Q: A methionine on a target loop sits amid framework and CDR side chains of this nanobody. The target is the protein export chaperone SecB from Paenibacillus.

Target sequence: MNYDEVANEVFFKDGSLRDIYILDTDIQIWAIIFEYLESNEINYRVTIDGLITKIRDIAELLRIKREASIGVTIEYNEIDICGYLYEGSVIEFDISPIQIDSEKKIDVLMNLLKDLSRKLNKTIIITPEMTMEEVLVRVEP

Starting nanobody: QLQLVESGGGLVQAGGSMRLSCAASRNVKDNKVGWHRQAPGKQRELVAKILGNMSRTADSVKGRFTISRDNTKNTVYLQMNSLKVEDTAVYYCAAFDNGRRGLYWGQGTQVTVSS

In silico complex, binder last:
Amino acid sequence: MNYDEVANEVFFKDGSLRDIYILDTDIQIWAIIFEYLESNEINYRVTIDGLITKIRDIAELLRIKREASIGVTIEYNEIDICGYLYEGSVIEFDISPIQIDSEKKIDVLMNLLKDLSRKLNKTIIITPEMTMEEVLVRVEP
Amino acid sequence: QLQLVESGGGLVQAGGSMRLSCAASRNVKDNKVGWHRQAPGKQRELVAKILGNMSRTADSVKGRFTISRDNTKNTVYLQMNSLKVEDTAVYYCAAFDNGRRGLYWGQGTQVTVSS
Repeated sequence: MNYDEVANEVFFKDGSLRDIYILDTDIQIWAIIFEYLESNEINYRVTIDGLITKIRDIAELLRIKREASIGVTIEYNEIDICGYLYEGSVIEFDISPIQIDSEKKIDVLMNLLKDLSRKLNKTIIITPEMTMEEVLVRVEP
Repeated sequence: QLQLVESGGGLVQAGGSMRLSCAASRNVKDNKVGWHRQAPGKQRELVAKILGNMSRTADSVKGRFTISRDNTKNTVYLQMNSLKVEDTAVYYCAAFDNGRRGLYWGQGTQVTVSS
């Protein structure tokens, strides 16, 4: 599938975001994600109600989450990959198709997702915003 | 099994306001909950979503619609102000089920904006 097909079918610009789900996970997988990002020198930030924190311990973040929202934003090749830390069986992020404006941007995003899928041994999917039953991309380890 | 019931729709004149309610059968504090709408002949589109204290509204309704929640009542609201005829649609509430990796949908409530 060429760039134009991927851009039109996956990253179409309709004012919505795209959701990225890492399947069959739990909250503790975030620790592995943090380690991966740091080991690869990928910039990211963790926020408590929008304020940057250095806290990385998952148990501590879960206690804080009871009274505040915990965000995780990965900044990769001018793509903002925005996540929310909560308990569940998936880890989720979203991205804006506005930032996916070239073949290079598609390639770097897809390579990052392939690397994460292999590191975690988990399937990753891309879907339309809040439309998880429509799988646009599936990345297997 | 999570159930969602929408209410509050009806007929309203352009420029008016209306509040939609999405009553959940259990606490949805830690669920992503969204309002979608589908106008005749159009695809369903996300209007607003909320997760924790983080919320987002679609560009088409930015500044006019606000999503909020009351966890003591297990209810998510969509406040719609400055309504336009283009806002006429069936509005659906949806919640992401963290355990089953899927969305639960309500049956929808009709909003009709007359000029």

How should I read the comparisons?

A: All structures and outcomes are computed, and none is confirmed by experiment. Numbering is sequential along each chain, not by antibody convention, making that methionine Met130. Each round mutates the parent sequence, the best nanobody so far.

Q: What do Lys32Arg in CDR1 and Asn53Arg in CDR2 do?

A: Lys32 forms salt bridges with target Asp19 and Glu92 and touches Met130, while Asn53 hydrogen-bonds to target Asp49 and Ser69. The variant is a poorer predicted binder. Neither arginine can be placed reliably, so the cause is unclear.

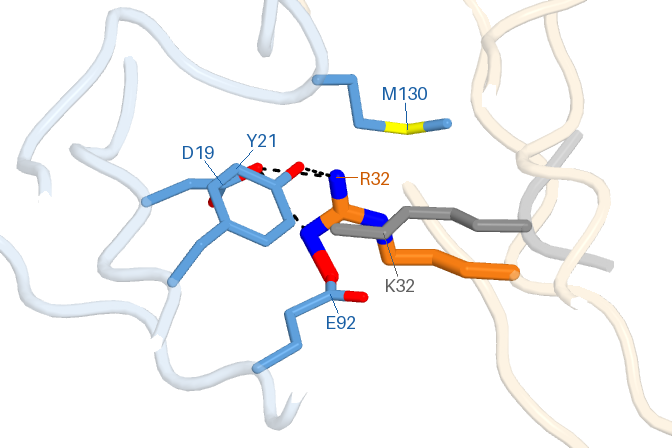
Lys32Arg, with the old side chain gray, the new one orange, and target Asp19, Glu92 and Met130 blue. The close-ups each come from a single predicted structure, whose polar contacts are dashed; only those that persist from model to model count as bonds in the text.

Q: What about Leu51Ile in CDR2 with Arg101Phe in CDR3?

A: Leu51 rests against target Tyr84 and Tyr86; Arg101 pairs with target Asp24 and lies over Val90 and Met132. This is a far better predicted binder and becomes the parent sequence. Ile51 keeps both tyrosines, while Phe101 trades the salt bridge for target Tyr21, Leu23 and Ile125. Covering that hydrophobic patch probably helps, though neither mutation is tested alone.

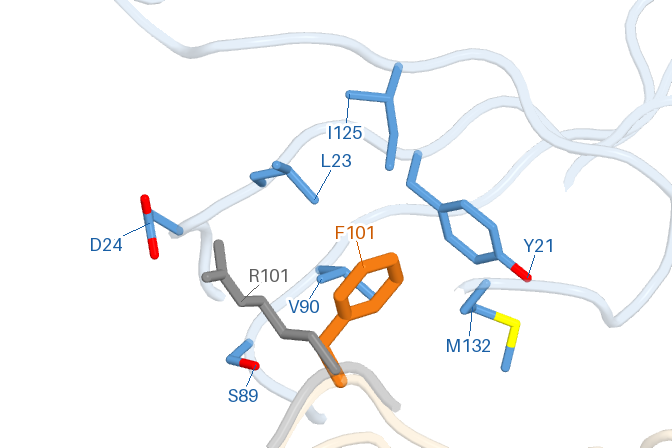
Arg101Phe beside target Tyr21, Leu23, Asp24, Val90, Ile125 and Met132.

Q: And Gly99Ile with Leu103Phe, both in CDR3?

A: Gly99 bonds through its backbone to target Ser89, and Leu103 touches target Met130 and Met132. The pair is predicted to stabilize the complex and is carried forward. Ile99 retains the bond, and Phe103 adds target Thr131. A broad ring may suit this methionine-bearing loop, but either mutation could contribute.

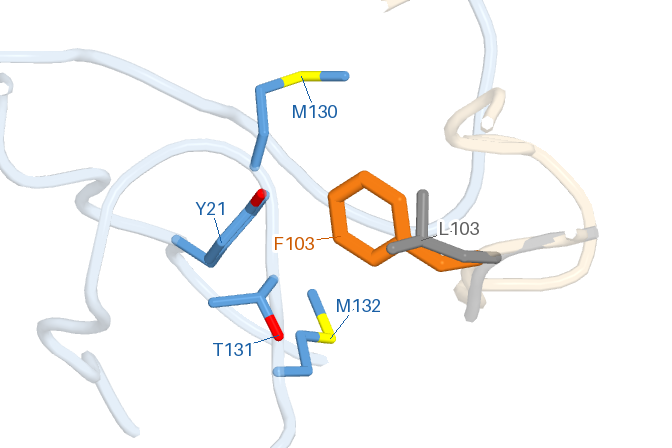
Leu103Phe beside target Met130, Thr131 and Met132.

Q: How do Phe96Trp and Phe101Leu fare?

A: Both CDR3 rings contact target Tyr21, Val90 and Met132, with Phe96 also reaching Glu92 and Phe101 reaching Leu23. The mutations are predicted to destabilize the complex. Trp96 hydrogen-bonds to target Glu92 but leaves Val90, and Leu101 loses target Tyr21 and Leu23, suggesting thinner hydrophobic coverage.

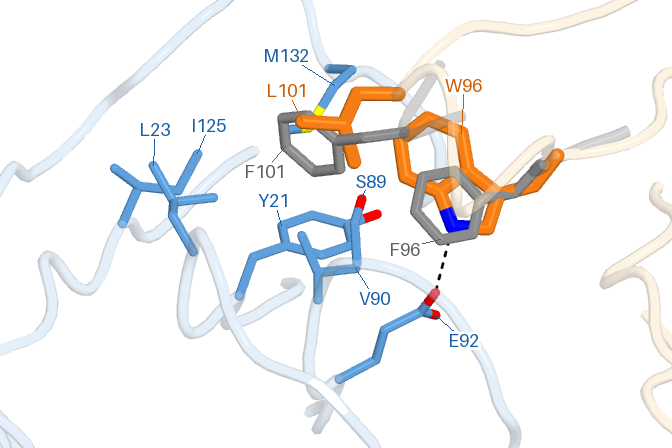
Phe96Trp and Phe101Leu with target Tyr21, Leu23, Val90 and Glu92.

Q: What if Gly34Phe in CDR1 accompanies Phe96Met?

A: Gly34 only grazes target Met130, and Phe96 sits on the patch around target Tyr21. The result is a much poorer predicted binder. Phe34 meets target Met130 while binder Lys32 loses it, and Met96 exchanges target Val90 and Glu92 for Tyr86. Crowding or the altered packing could be responsible.

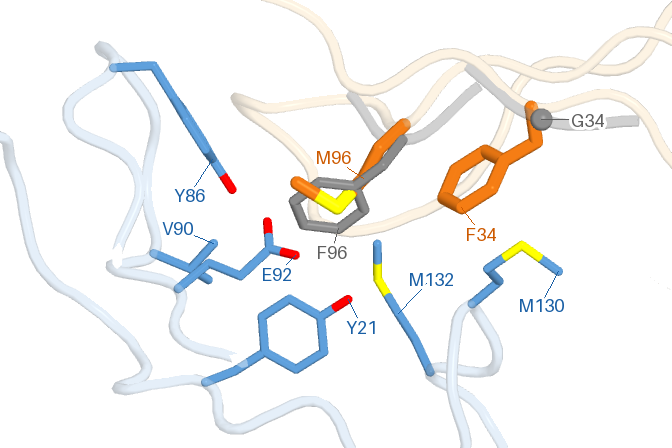
Phe96Met and Gly34Phe with target Tyr21, Tyr86, Val90 and Met130.

Q: And Phe96Ile with Ile99Ser?

A: Phe96 covers that same patch, and the Ile99 backbone bonds to target Ser89. This too is a poorer predicted binder. Ile96 loses target Val90 and Glu92, and Ser99 merely brushes target Gly88 and Ser89, so CDR3 may sit less snugly.

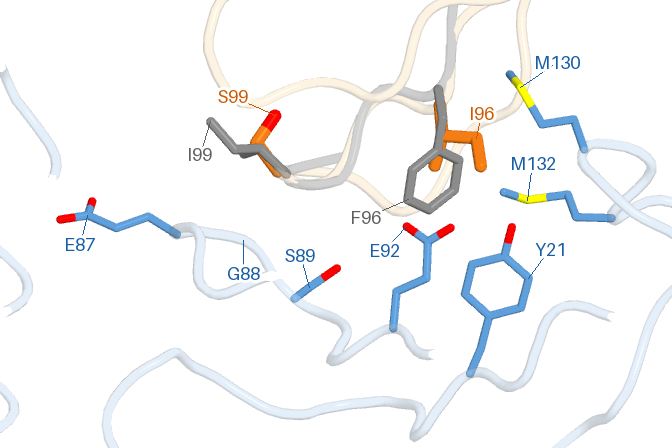
Phe96Ile and Ile99Ser with target Tyr21, Gly88, Ser89 and Glu92.

Q: What comes of Arg56Tyr in CDR2 with Phe101Tyr?

A: Arg56 engages the target's Glu129 charge, Leu17 side chain and Gly15 backbone; Phe101 occupies the hydrophobic patch. Together the mutations are predicted to destabilize the complex greatly. Tyr56 hardly reaches the target, while Tyr101 hydrogen-bonds to target Asp24 and Ser89 but leaves Tyr21 and Met132. The new polar bonds apparently fail to repay the losses.

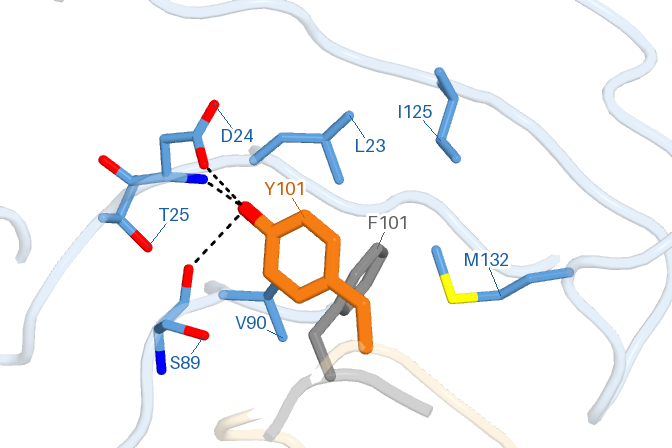
Phe101Tyr beside target Leu23, Asp24, Ser89 and Val90.

Q: How about Arg56Asn with Asn98Leu in CDR3?

A: Arg56 pairs with target Glu129, and Asn98 hydrogen-bonds to the target's Glu87 backbone and, through its own backbone, to Ser89. The variant is a far poorer predicted binder. Asn56 only skims target Leu17; Leu98 touches target Tyr86 and Val90 but loses the Glu87 bond. Either mutation might be responsible.

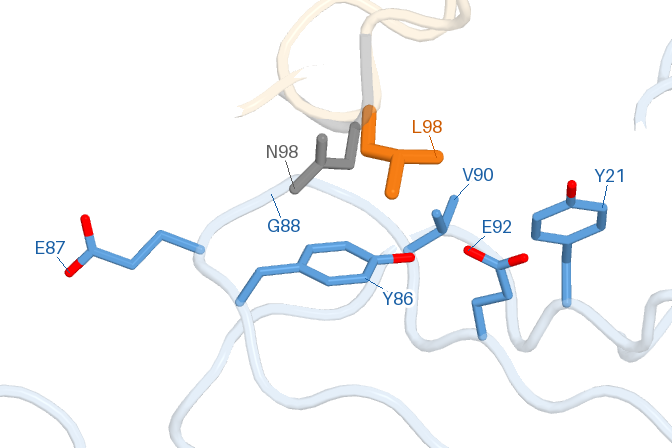
Asn98Leu beside target Tyr86, Glu87 and Val90.

Q: What happens with Phe96Tyr and Phe103Tyr?

A: Phe96 lies on the hydrophobic patch, and Phe103 spans target Met130 to Met132. The pair is predicted to destabilize the complex sharply. Tyr96 loses target Val90 and Glu92, and Tyr103 loses target Thr131. These largely nonpolar surfaces may accommodate hydroxyls poorly.

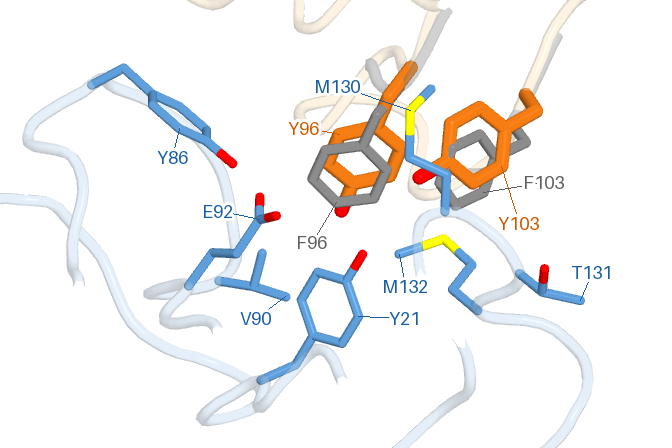
Phe96Tyr and Phe103Tyr with target Tyr21, Val90, Met130 and Thr131.

Q: And Arg56Asn with Asn98Tyr?

A: Arg56 holds target Glu129, and Asn98 bonds to target Glu87 and Ser89. The variant is a comparable predicted binder, and the parent sequence stays. Asn56 has no lasting contact, but Tyr98 lies against target Tyr86 and hydrogen-bonds to Glu92. Only position 98 differs from the earlier Arg56Asn round, so the predictions prefer tyrosine to leucine there, perhaps for that bond.

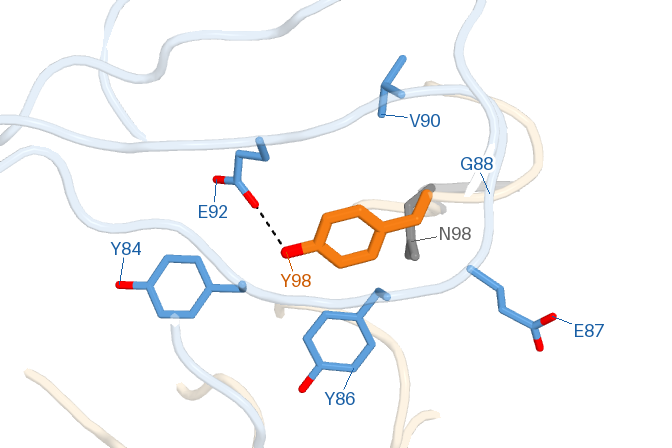
Asn98Tyr beside target Tyr86, Glu87 and Glu92.

Q: What does Asn53Thr do alone?

A: Asn53 hydrogen-bonds to target Asp49 and, through its backbone, Ser69. Predicted binding is about the same, so the mutation is not kept. Thr53 preserves both bonds and adds another to Ser69, suggesting either small polar residue fits.

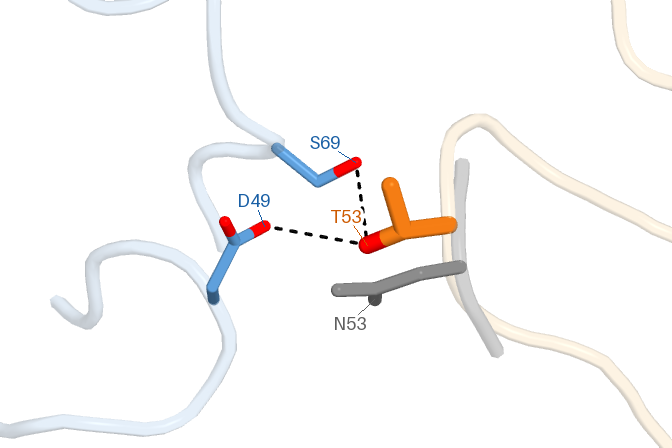
Asn53Thr beside target Asp49 and Ser69.

Q: How about Val28Ile in CDR1 with Asn98Leu?

A: Val28 makes no consistent contact, while Asn98 bonds to target Glu87 and Ser89. This is a much poorer predicted binder. Ile28 also stays off the target; Leu98 exchanges the Glu87 bond for contact with target Tyr86, and binder Lys32 loses its bond to target Tyr21. Both Leu98 variants fare badly, implicating leucine without isolating it.

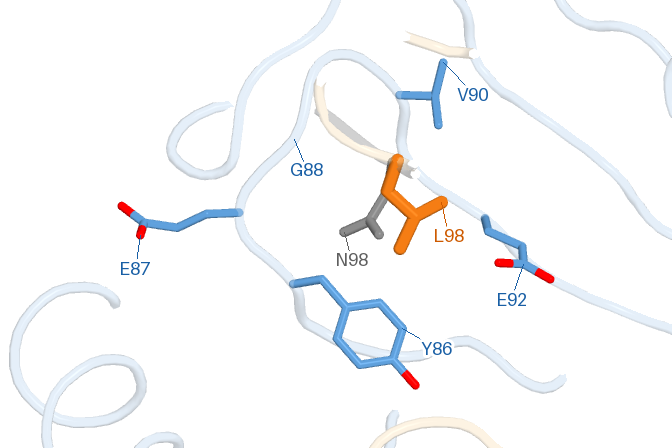
Asn98Leu with target Tyr86, Glu87 and Glu92.

Q: And Lys49Asn in CDR2 with Phe101Val?

A: Lys49 forms salt bridges with target Asp94 and Glu129, and Phe101 covers the hydrophobic patch. The mutations are predicted to destabilize the complex severely. Asn49 replaces both bridges with a hydrogen bond to Glu129, and Val101 falls short of target Tyr21 and Leu23. Lost charge pairing and lost packing may both count.

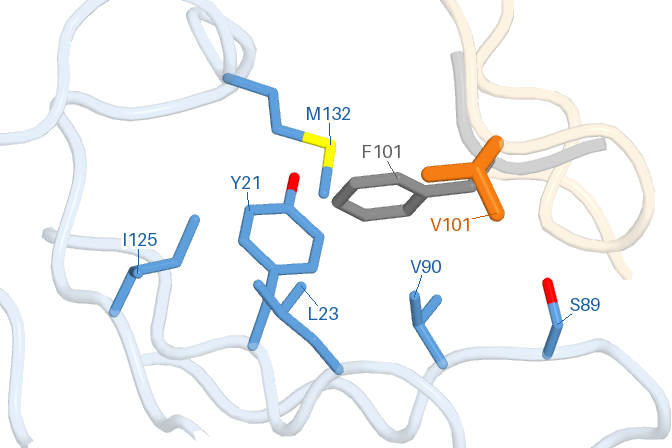
Phe101Val beside target Tyr21, Leu23, Val90 and Met132.

Q: What about Gly34Tyr with Asn98Phe?

A: Gly34 just reaches target Met130, and Asn98 bonds to the target's Glu87 backbone. A poorer predicted binder results. Tyr34 meets target Met130 and Phe98 meets target Tyr86, but binder Lys32 loses its bonds to target Asp19 and Tyr21. Added bulk may displace that lysine.

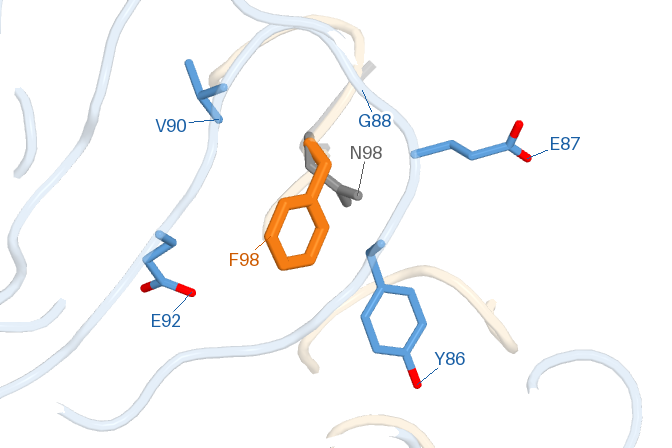
Asn98Phe beside target Tyr86, Glu87 and Glu92.

Q: How do Lys29Ser in CDR1 and Ile99Asn fare?

A: Lys29 brushes target Lys65 and Arg66, and the Ile99 backbone bonds to target Ser89. Predicted stability hardly changes, and the parent sequence stands. Ser29 has no persistent contact, and Asn99 keeps the backbone bond, which may matter more than the side chain.

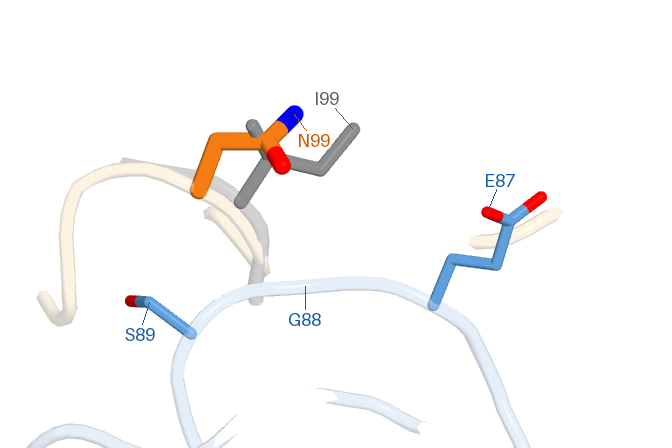
Ile99Asn beside target Glu87, Gly88 and Ser89.

Q: And Lys29Pro with Phe96Ile?

A: Lys29 skims the target helix at Lys65, and Phe96 sits on the hydrophobic patch. This is a similar predicted binder and is not carried forward. Pro29 makes no lasting contact, and Ile96 keeps only target Tyr21 and Met132. Isoleucine seems tolerable here, hinting that Ser99 hurts the earlier Ile96 variant, unless proline compensates.

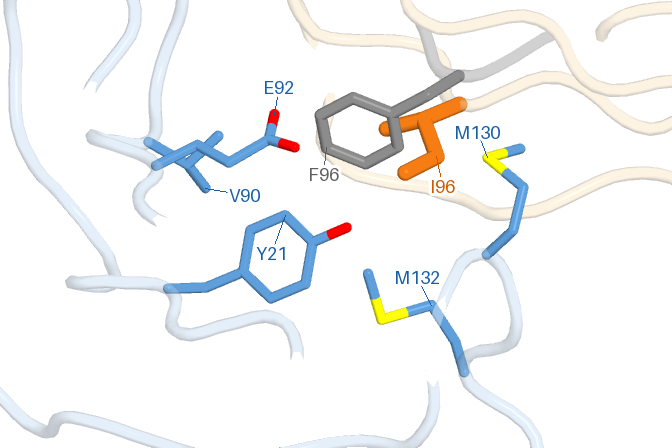
Phe96Ile beside target Tyr21, Val90, Glu92 and Met132.

Q: What comes of Phe101His with Phe103Leu?

A: Phe101 covers the patch around target Tyr21, Phe103 covers the target's Met130 loop, and both touch Met132. The pair is predicted to destabilize the complex greatly. His101 hydrogen-bonds to target Ser89 but leaves Tyr21, Leu23 and Met132, while Leu103 retains only target Met130. Uncovering nonpolar surface is the likely cost.

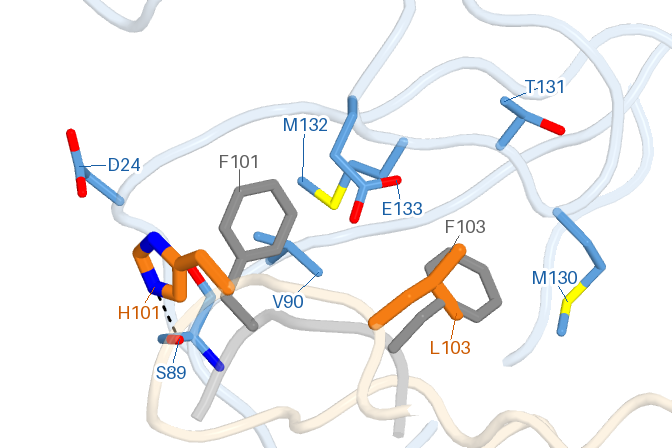
Phe101His and Phe103Leu with target Ser89, Val90, Met130 and Met132.

Q: What does Ile51Ala do?

A: Ile51 rests against target Tyr84 and Tyr86. The variant is a better predicted binder and becomes the parent sequence. Ala51 touches only Tyr84, but binder Lys29 gains a bond to the target's Ala68 backbone, and binder Lys32 and Asn53 settle against target Tyr21 and Asp49, respectively. A smaller side chain may let the neighboring loops seat more closely.

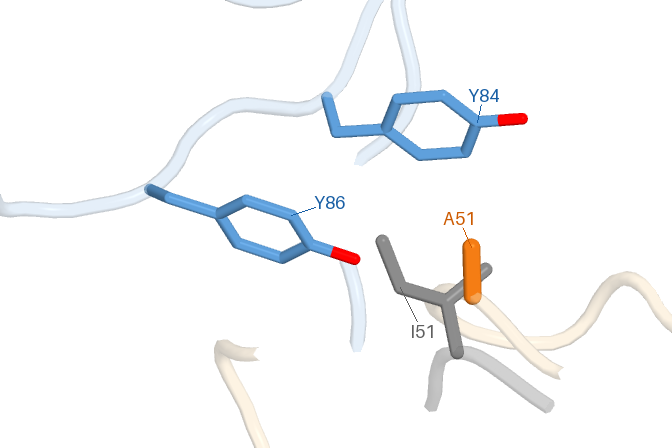
Ile51Ala beside target Tyr84 and Tyr86.

Q: Which variant ranks highest overall?

A: The one with Leu51Ala, Gly99Ile, Arg101Phe and Leu103Phe relative to the start. It is a far better predicted binder than the starting nanobody, with a confidently modelled interface.

Final nanobody: QLQLVESGGGLVQAGGSMRLSCAASRNVKDNKVGWHRQAPGKQRELVAKIAGNMSRTADSVKGRFTISRDNTKNTVYLQMNSLKVEDTAVYYCAAFDNIRFGFYWGQGTQVTVSS

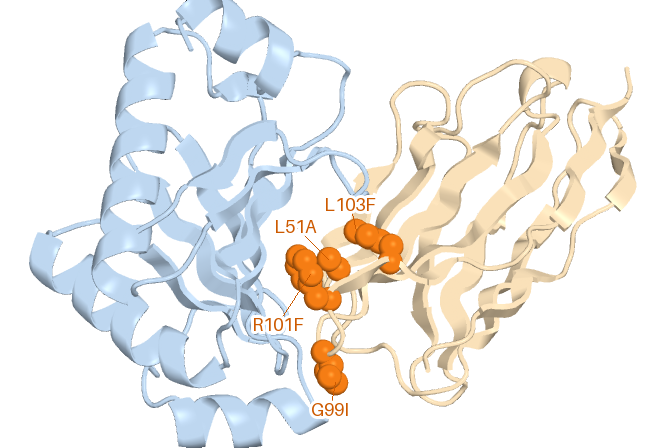
The final complex, with the target pale blue, the binder pale orange, and side chains that differ from the start as orange spheres.

Q: What does this target want from a binder?

A: The predictions favor phenylalanines at binder positions 96, 101 and 103, covering target Tyr21, Leu23, Val90, Met130 and Met132. Alongside them, they favor keeping binder Lys32, Lys49 and Arg56 against the target's acidic Asp19, Glu92, Asp94 and Glu129, although one Tyr98 variant does comparably without Arg56. They also favor alanine at 51, a small polar residue at 53, and backbone bonds from 98 and 99 to target Ser89.

Judging from paired mutations, the binder changes to avoid are smaller or more polar side chains at 101, bulky rings at 34, leucine at 98, tyrosines at both 96 and 103, and loss of the charge at 49.